The target is a DNA-binding protein from the Terrabacteria group, or possibly one domain of it: MGAFERPLTCKQISERTGGAISAEAVRSFCHRGPRNHPLPHVRTGRSGKYIHIRPSVFDAWYEEEERRIAG

The starting nanobody, numbered sequentially along its chain, is: QVQLQESGGGLVQAGGSLRLSCTASGRSFSYLSVGWFRQAPGKDREFVAAISSSGSITDNAGSVKGRFTISRDNAKNTVYLQMNSLKPEDTAVYYCAAQPFLRGRPAEYYQYWGQGTQVTVSS

Predicted structure:
Amino acid sequence: MGAFERPLTCKQISERTGGAISAEAVRSFCHRGPRNHPLPHVRTGRSGKYIHIRPSVFDAWYEEEERRIAG
Amino acid sequence: QVQLQESGGGLVQAGGSLRLSCTASGRSFSYLSVGWFRQAPGKDREFVAAISSSGSITDNAGSVKGRFTISRDNAKNTVYLQMNSLKPEDTAVYYCAAQPFLRGRPAEYYQYWGQGTQVTVSS
């Protein structure tokens, strides 16, 4: 099996972008409705309160979102 | 935050070529689309060209289509504007600017701006 990819919090995703995308914006992308290109994520913690996103998932989503906005 | 620095401007005769570079500080550059704008004295700033963060989408203003080519090298945190077949009307200060995603041409979408580099095309 391949290596596991460590999931990141919304804040850590924001830090990955150098702050170009705020943590609040990352969270907002996760909360989009199913027809509005939501950012795929997992919920963690006791009540599912925390959001985690794999970096590769974010990068793929970002590229597709860029095409979607441009199209 | 991101800081942008243009280079490669100068004086060139009509019909000549220049290549402008826009170099960014920081690792976030691969998440930023980059646009070039220009402003001649007494005129409004106008859109020239833009490239998406991956480089897969480009957009060129009609006045430069076929003459200017935008490209990027994310390993070097650099976007290039190759300007061929230059005309005196291309004379302007050229600015690079960056935004997340490629939202459109209006300058208001761009969050980060360079200081500008002068291009002067003599007849």

Every structure and every verdict on binding here comes from prediction, not measurement.

The first mutant combines S52N and I57V in CDR2 with L102K in CDR3, and is expected to be a much weaker binder than the starting design. The binder's S52 rests against target E66, whereas N52 only grazes it. Shortening I57 to valine gives up the packing on target R67, and K102 keeps only a faint contact with target I69. The thinner contact along this target helix may explain the loss, though no one substitution can be blamed.

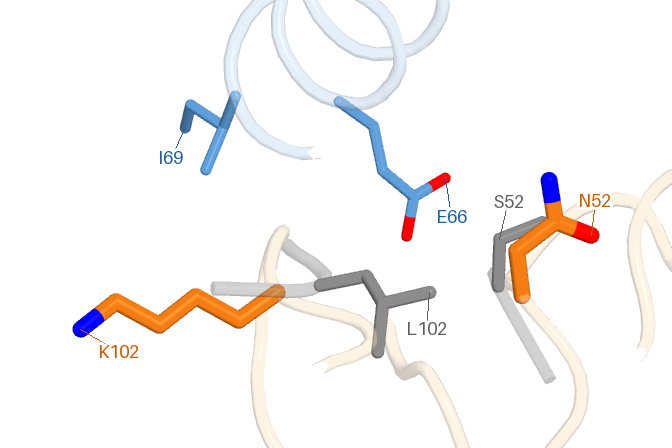
L102K and S52N beside target E66 and I69, with old side chains in gray, new ones in orange and target residues in blue. Only one of the repeated predictions is pictured each time, with dashes for its possible hydrogen bonds; a bond that most other predictions lack is treated as absent in the text.

Together, S28T, Y31F and L102F leave predicted affinity about the same. In CDR1, F31 preserves the tyrosine's packing but has no hydroxyl to hydrogen-bond with target R16 and D59, and T28 slips off target T17. Binder S33 also loses its hydrogen bond to target E66, and P100 its packing on target I21. Meanwhile, F102 settles against target E66 and A70. Gains and losses may cancel, and the starting design stays.

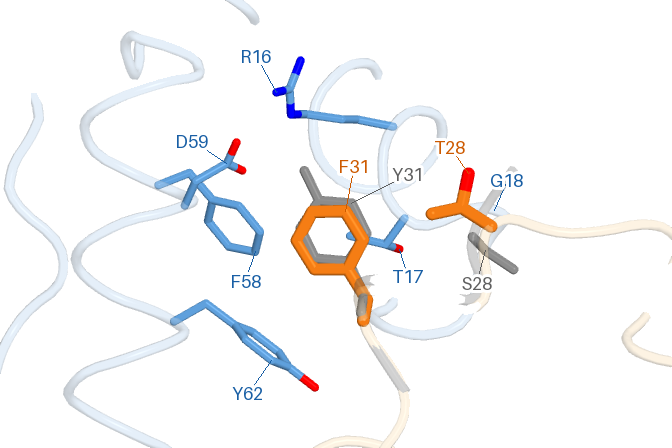
Y31F and S28T with target R16, T17, F58, D59 and Y62.

A mutant carrying Y31W, S53K and L102M comes out level with the starting design in the prediction and is not kept. W31 lies against target T17, F58 and Y62 without the tyrosine's side-chain hydrogen bonds. In CDR2, K53 trades serine's side-chain hydrogen bond to target E66 for a salt bridge with target E63, while M102 hardly engages. Binder S33 and S52 also loosen their hold on E66, which new CDR1 contacts with target R16, G18 and A20 may help offset.

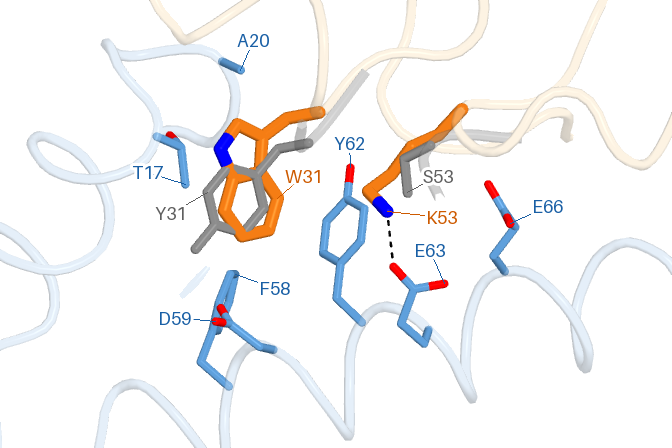
Y31W and S53K with target T17, F58, Y62, E63 and E66.

The substitutions S33T, P100E and Q111N are expected to reduce affinity sharply. In the starting design, S33 hydrogen-bonds to target E66, P100 sits against target I21, and Q111 brushes target A20. The mutant cannot be placed reliably on the target, so its contacts are unknown. A charged glutamate beside the nonpolar I21 is a plausible liability, but its effect cannot be separated from the other two changes.

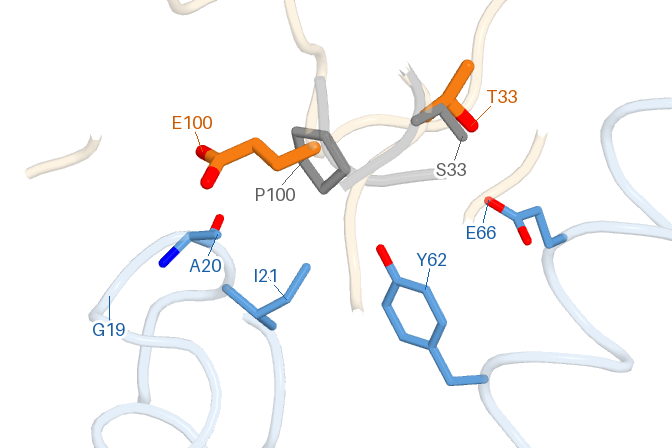
P100E and S33T, laid onto the earlier design's pose, near target A20, I21, Y62 and E66.

On its own, S52N comes out behind the starting design in the prediction. Both serine and asparagine lie against target E66, so the contacts do not explain the difference. One possibility is that the larger amide fits less comfortably where CDR2 meets the helix. The result suggests that S52N contributes to the first mutant's predicted loss.

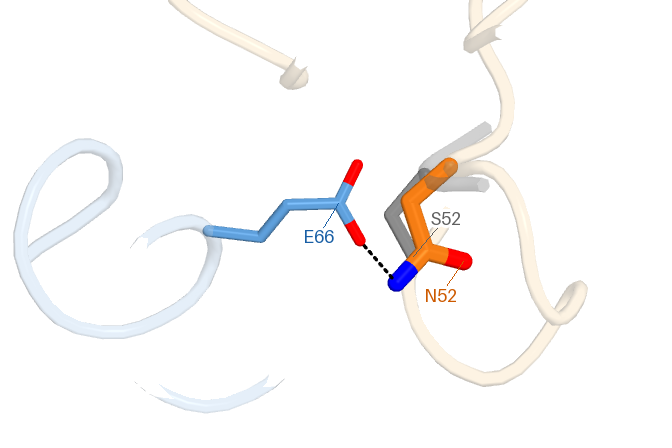
S52N next to target E66.

Taken alone, L102F is expected to enhance affinity. Leucine at this CDR3 position only skims target E66, I69 and A70, whereas phenylalanine packs against E66 and A70. A broad, flat ring can cover alanine's methyl group and the hydrocarbon part of a glutamate, which apparently outweighs the lost hydrogen bond between binder S33 and target E66. This mutant becomes the best design so far, and F102 is carried forward.

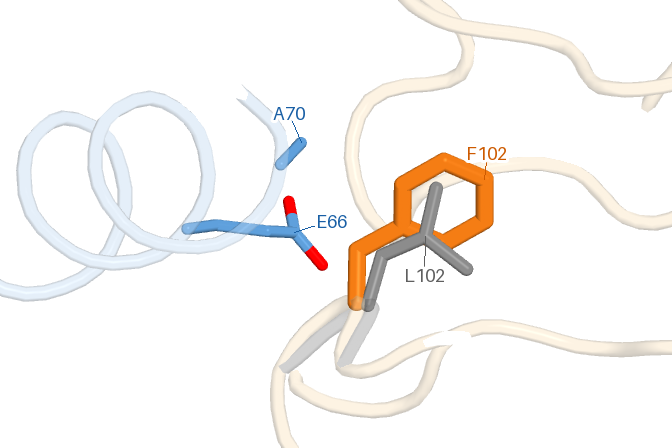
L102F with target E66 and A70.

Adding Y31S, F101K and R103Y gives a mutant that is expected to be a far weaker binder. It has no dependable modelled pose, but the old contacts show what is at stake. Binder Y31 covers target R16, T17, F58, D59 and Y62. F101 sits in a largely hydrophobic patch that includes target I21, F29, W61, Y62 and I69, and R103 also leans on I69. Removing both rings and bringing a charge to that patch probably costs much of the buried surface.

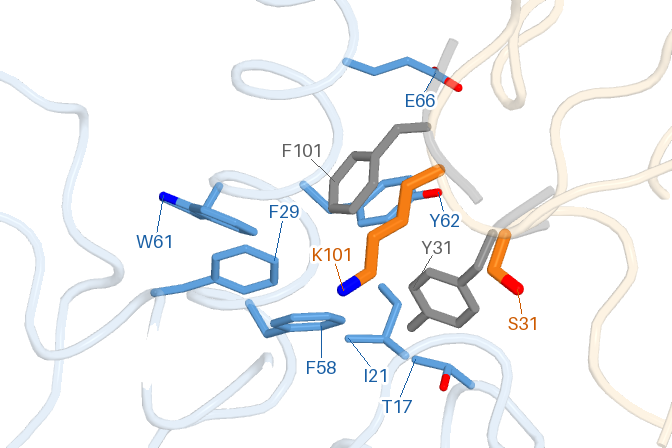
F101K and Y31S, superimposed on the earlier design's pose, with target T17, I21, F29, F58, W61 and Y62.

With Y31W, S52G and S54R, the mutant comes out ahead of the best design so far in the prediction. W31 gives up the hydroxyl's hydrogen bonds but spreads its larger ring over target T17, F58, D59 and Y62. G52 makes less contact with target E66, while the long R54 side chain reaches target E63, whose negative charge should suit it. Elsewhere, binder R27 gains a hydrogen bond to the target backbone at E15, as does S28 at T17 and G18. The credit belongs to the set, and all three substitutions are kept.

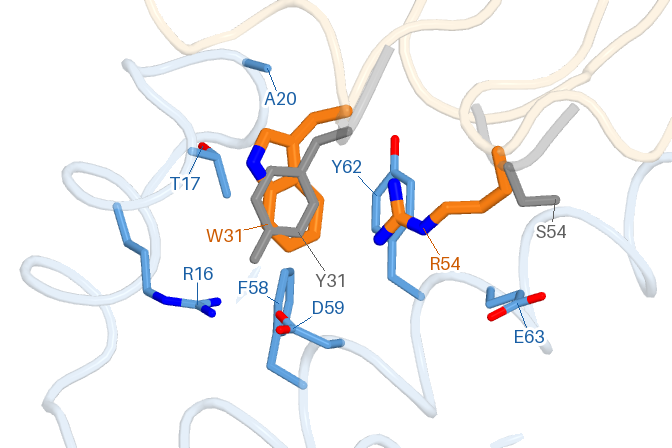
Y31W and S54R with target T17, F58, D59, Y62 and E63.

R27K, in CDR1, is expected to make little difference to affinity. Like arginine, lysine hydrogen-bonds to the backbone of target E15 and rests on target G18. Either long, positive side chain seems able to serve here, and the design retains R27.

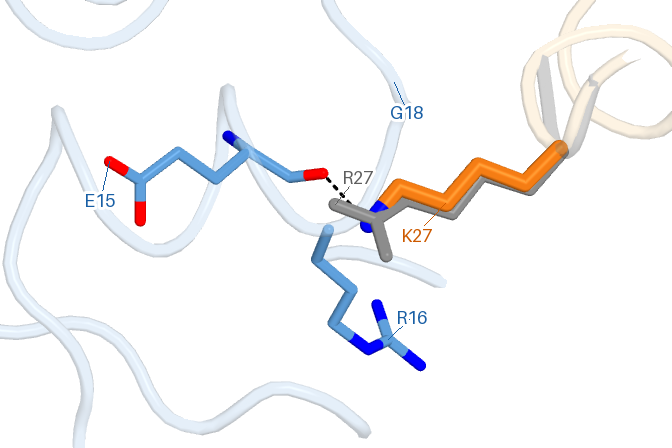
R27K beside target E15, R16 and G18.

The single CDR3 substitution P100F is expected to reduce affinity greatly. In the best design so far, P100 makes only glancing contact with target A20, I21 and Y62. Phenylalanine presses against A20 and I21, but its binder neighbour F101 loses its own packing on I21. The new ring may be crowding F101, or the loop may accommodate so much bulk poorly. A contact gained at one position can come at the expense of the next.

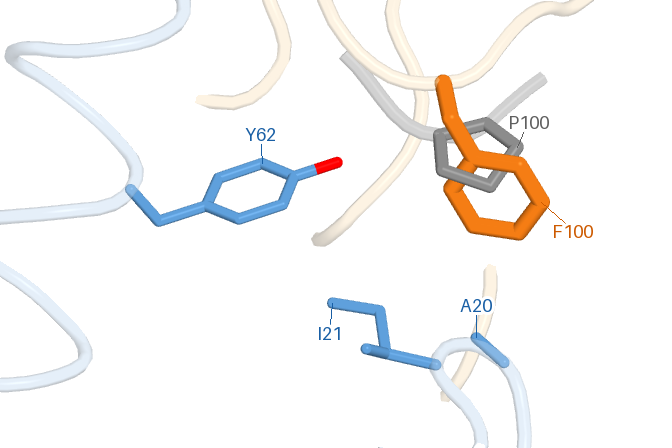
P100F with target A20, I21 and Y62.

The mutant with S53T, I57V and P100H falls far behind in the prediction. T53 preserves serine's hydrogen bonding to target E66 and adds contact with target Y62. V57, however, only just reaches target A70, where isoleucine spans E66, R67 and A70. H100 hydrogen-bonds to the backbone of target A20, while binder F101 loses its packing on target E66. Too little reach at position 57 and too much bulk at position 100 are both reasonable suspects.

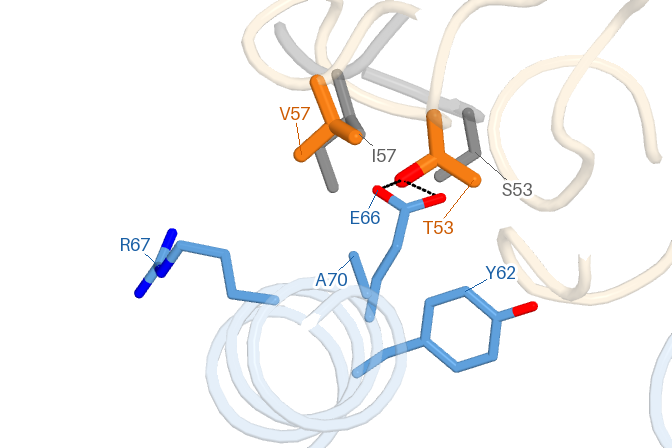
I57V and S53T with target Y62, E66, R67 and A70.

Combining S33T, S56R and P100V yields what is expected to be a stronger binder. T33 forms a hydrogen bond to target E66, a partner that S33 by now scarcely contacts. R56 makes a salt bridge with target E63, although it also approaches the like-charged target R67. The compact V100 keeps proline's light contacts. Binder S28 exchanges its hydrogen bonds for packing on target G18 and A20, and W31 eases off target D59. The new links to the glutamates plausibly drive the gain, though neither is tested alone. All three substitutions join the best design so far.

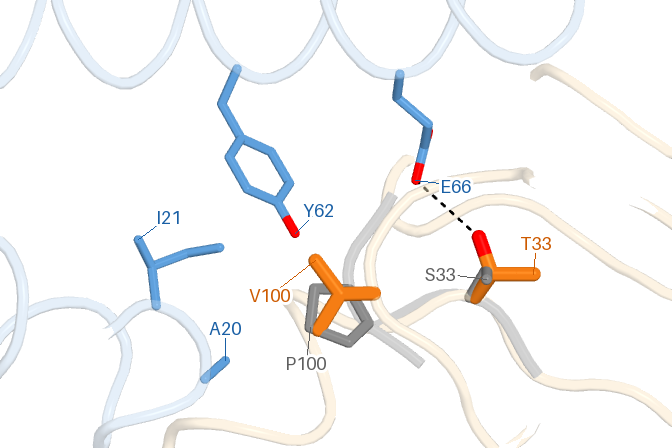
P100V and S33T with target A20, I21, Y62 and E66.

T33V, F101V and F102Y together are expected to reduce affinity substantially. Valine resembles threonine in shape but has no hydroxyl, so position 33 loses its hydrogen bond to target E66. V101 touches target I21, F29 and Y62, yet lacks the ring's contacts with W61, E65, E66 and I69. Broader packing by Y102 and V100, and a new contact between the binder's D59 and target A70, do not compensate. The missing ring and hydrogen bond are the likeliest causes.

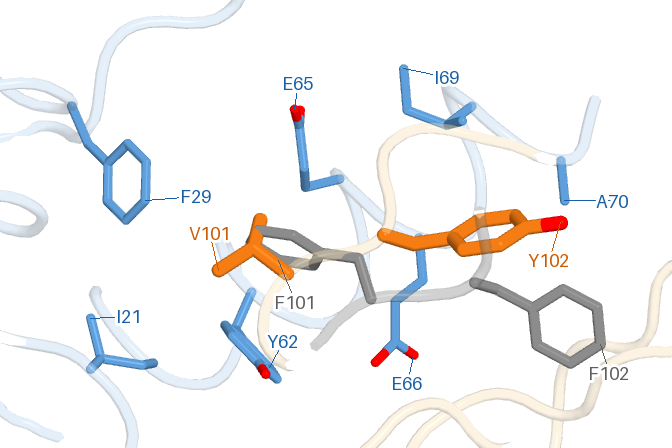
F101V and F102Y with target I21, F29, Y62, E66, I69 and A70.

A mutant bearing S28Y, R54H and I57L comes out well behind in the prediction. Y28 contacts target G18 and A20, just as serine does. H54, shorter than arginine and mostly uncharged, no longer reaches target E63, although binder R56 adds packing there. L57 stays on target E66 and R67 but loses A70, showing how a shifted branch can alter the fit. The contacts point toward the CDR2 changes without ruling out Y28.

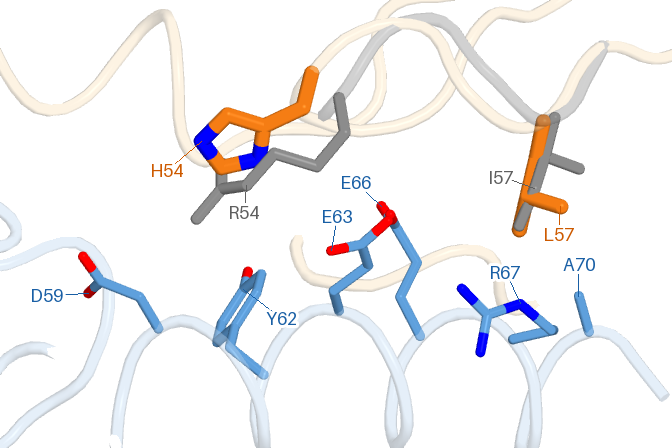
I57L and R54H with target E63, E66, R67 and A70.

S28T by itself leaves expected affinity essentially unchanged. Threonine retains the packing on target G18 and A20 and adds a hydrogen bond to the G18 backbone, while binder F101 regains target I21. These extra contacts bring no clear predicted benefit, perhaps because a hydrogen bond at the rim largely replaces one to water. S28 stays.

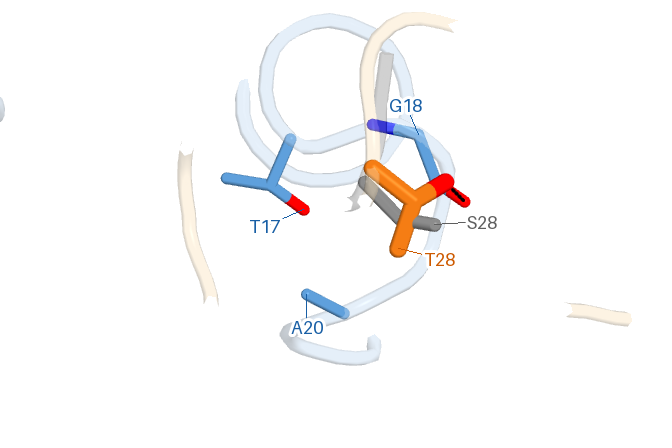
S28T near target T17, G18 and A20.

With S53K alone, the nanobody is expected to be a much weaker binder. The backbone hydrogen bond to target E66 survives, but the one made by the serine hydroxyl disappears. K53 lies against target Y62 and binder R54 gains a salt bridge with target E63, yet these do not make up the difference. A small hydroxyl side chain appears to suit this spot. In the earlier mutant containing S53K, the lysine itself pairs with E63 and other substitutions accompany it, which may have masked the cost.

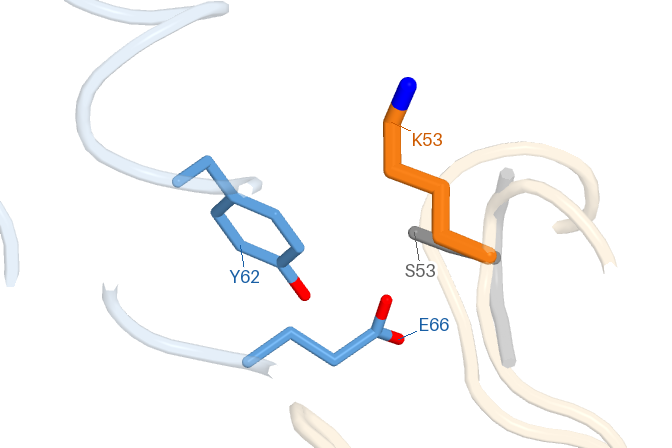
S53K with target Y62 and E66.

The best design overall carries Y31W, S33T, S52G, S54R, S56R, P100V and L102F. It has a confidently predicted interface and is expected to be a far stronger binder than the starting nanobody.

Its sequence is: QVQLQESGGGLVQAGGSLRLSCTASGRSFSWLTVGWFRQAPGKDREFVAAIGSRGRITDNAGSVKGRFTISRDNAKNTVYLQMNSLKPEDTAVYYCAAQVFFRGRPAEYYQYWGQGTQVTVSS

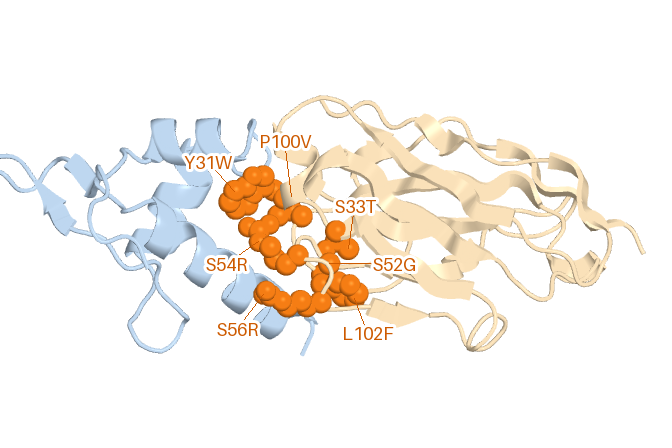
The whole final complex, with the target in pale blue, the binder in pale orange and the side chains that differ from the start as orange spheres.

Against this target, the predictions favor aromatic packing supported by polar contacts to the glutamates. Binder F101 fills the patch formed by target F29, W61, Y62 and I69, and an aromatic ring at binder position 31 covers target T17, F58 and Y62. Phenylalanine at position 102, over target A70, is the only substitution shown to improve predicted affinity on its own. Binder I57 spans target E66, R67 and A70 more fully than valine or leucine, and R103 rests on target I69.

On the polar side, the predictions favor small hydroxyl side chains at binder positions 33 and 53 to hydrogen-bond with target E66, and arginines at 54 and 56 facing target E63, although the evidence for positions 33, 54 and 56 comes from combined substitutions. Binder positions 52 and 100 appear to do best when compact, while 27 and 28 tolerate conservative swaps. The predictions disfavor asparagine at 52, lysine at 53 in the final design, and mutants that put a bulky or charged residue at 100 or remove the ring at 101.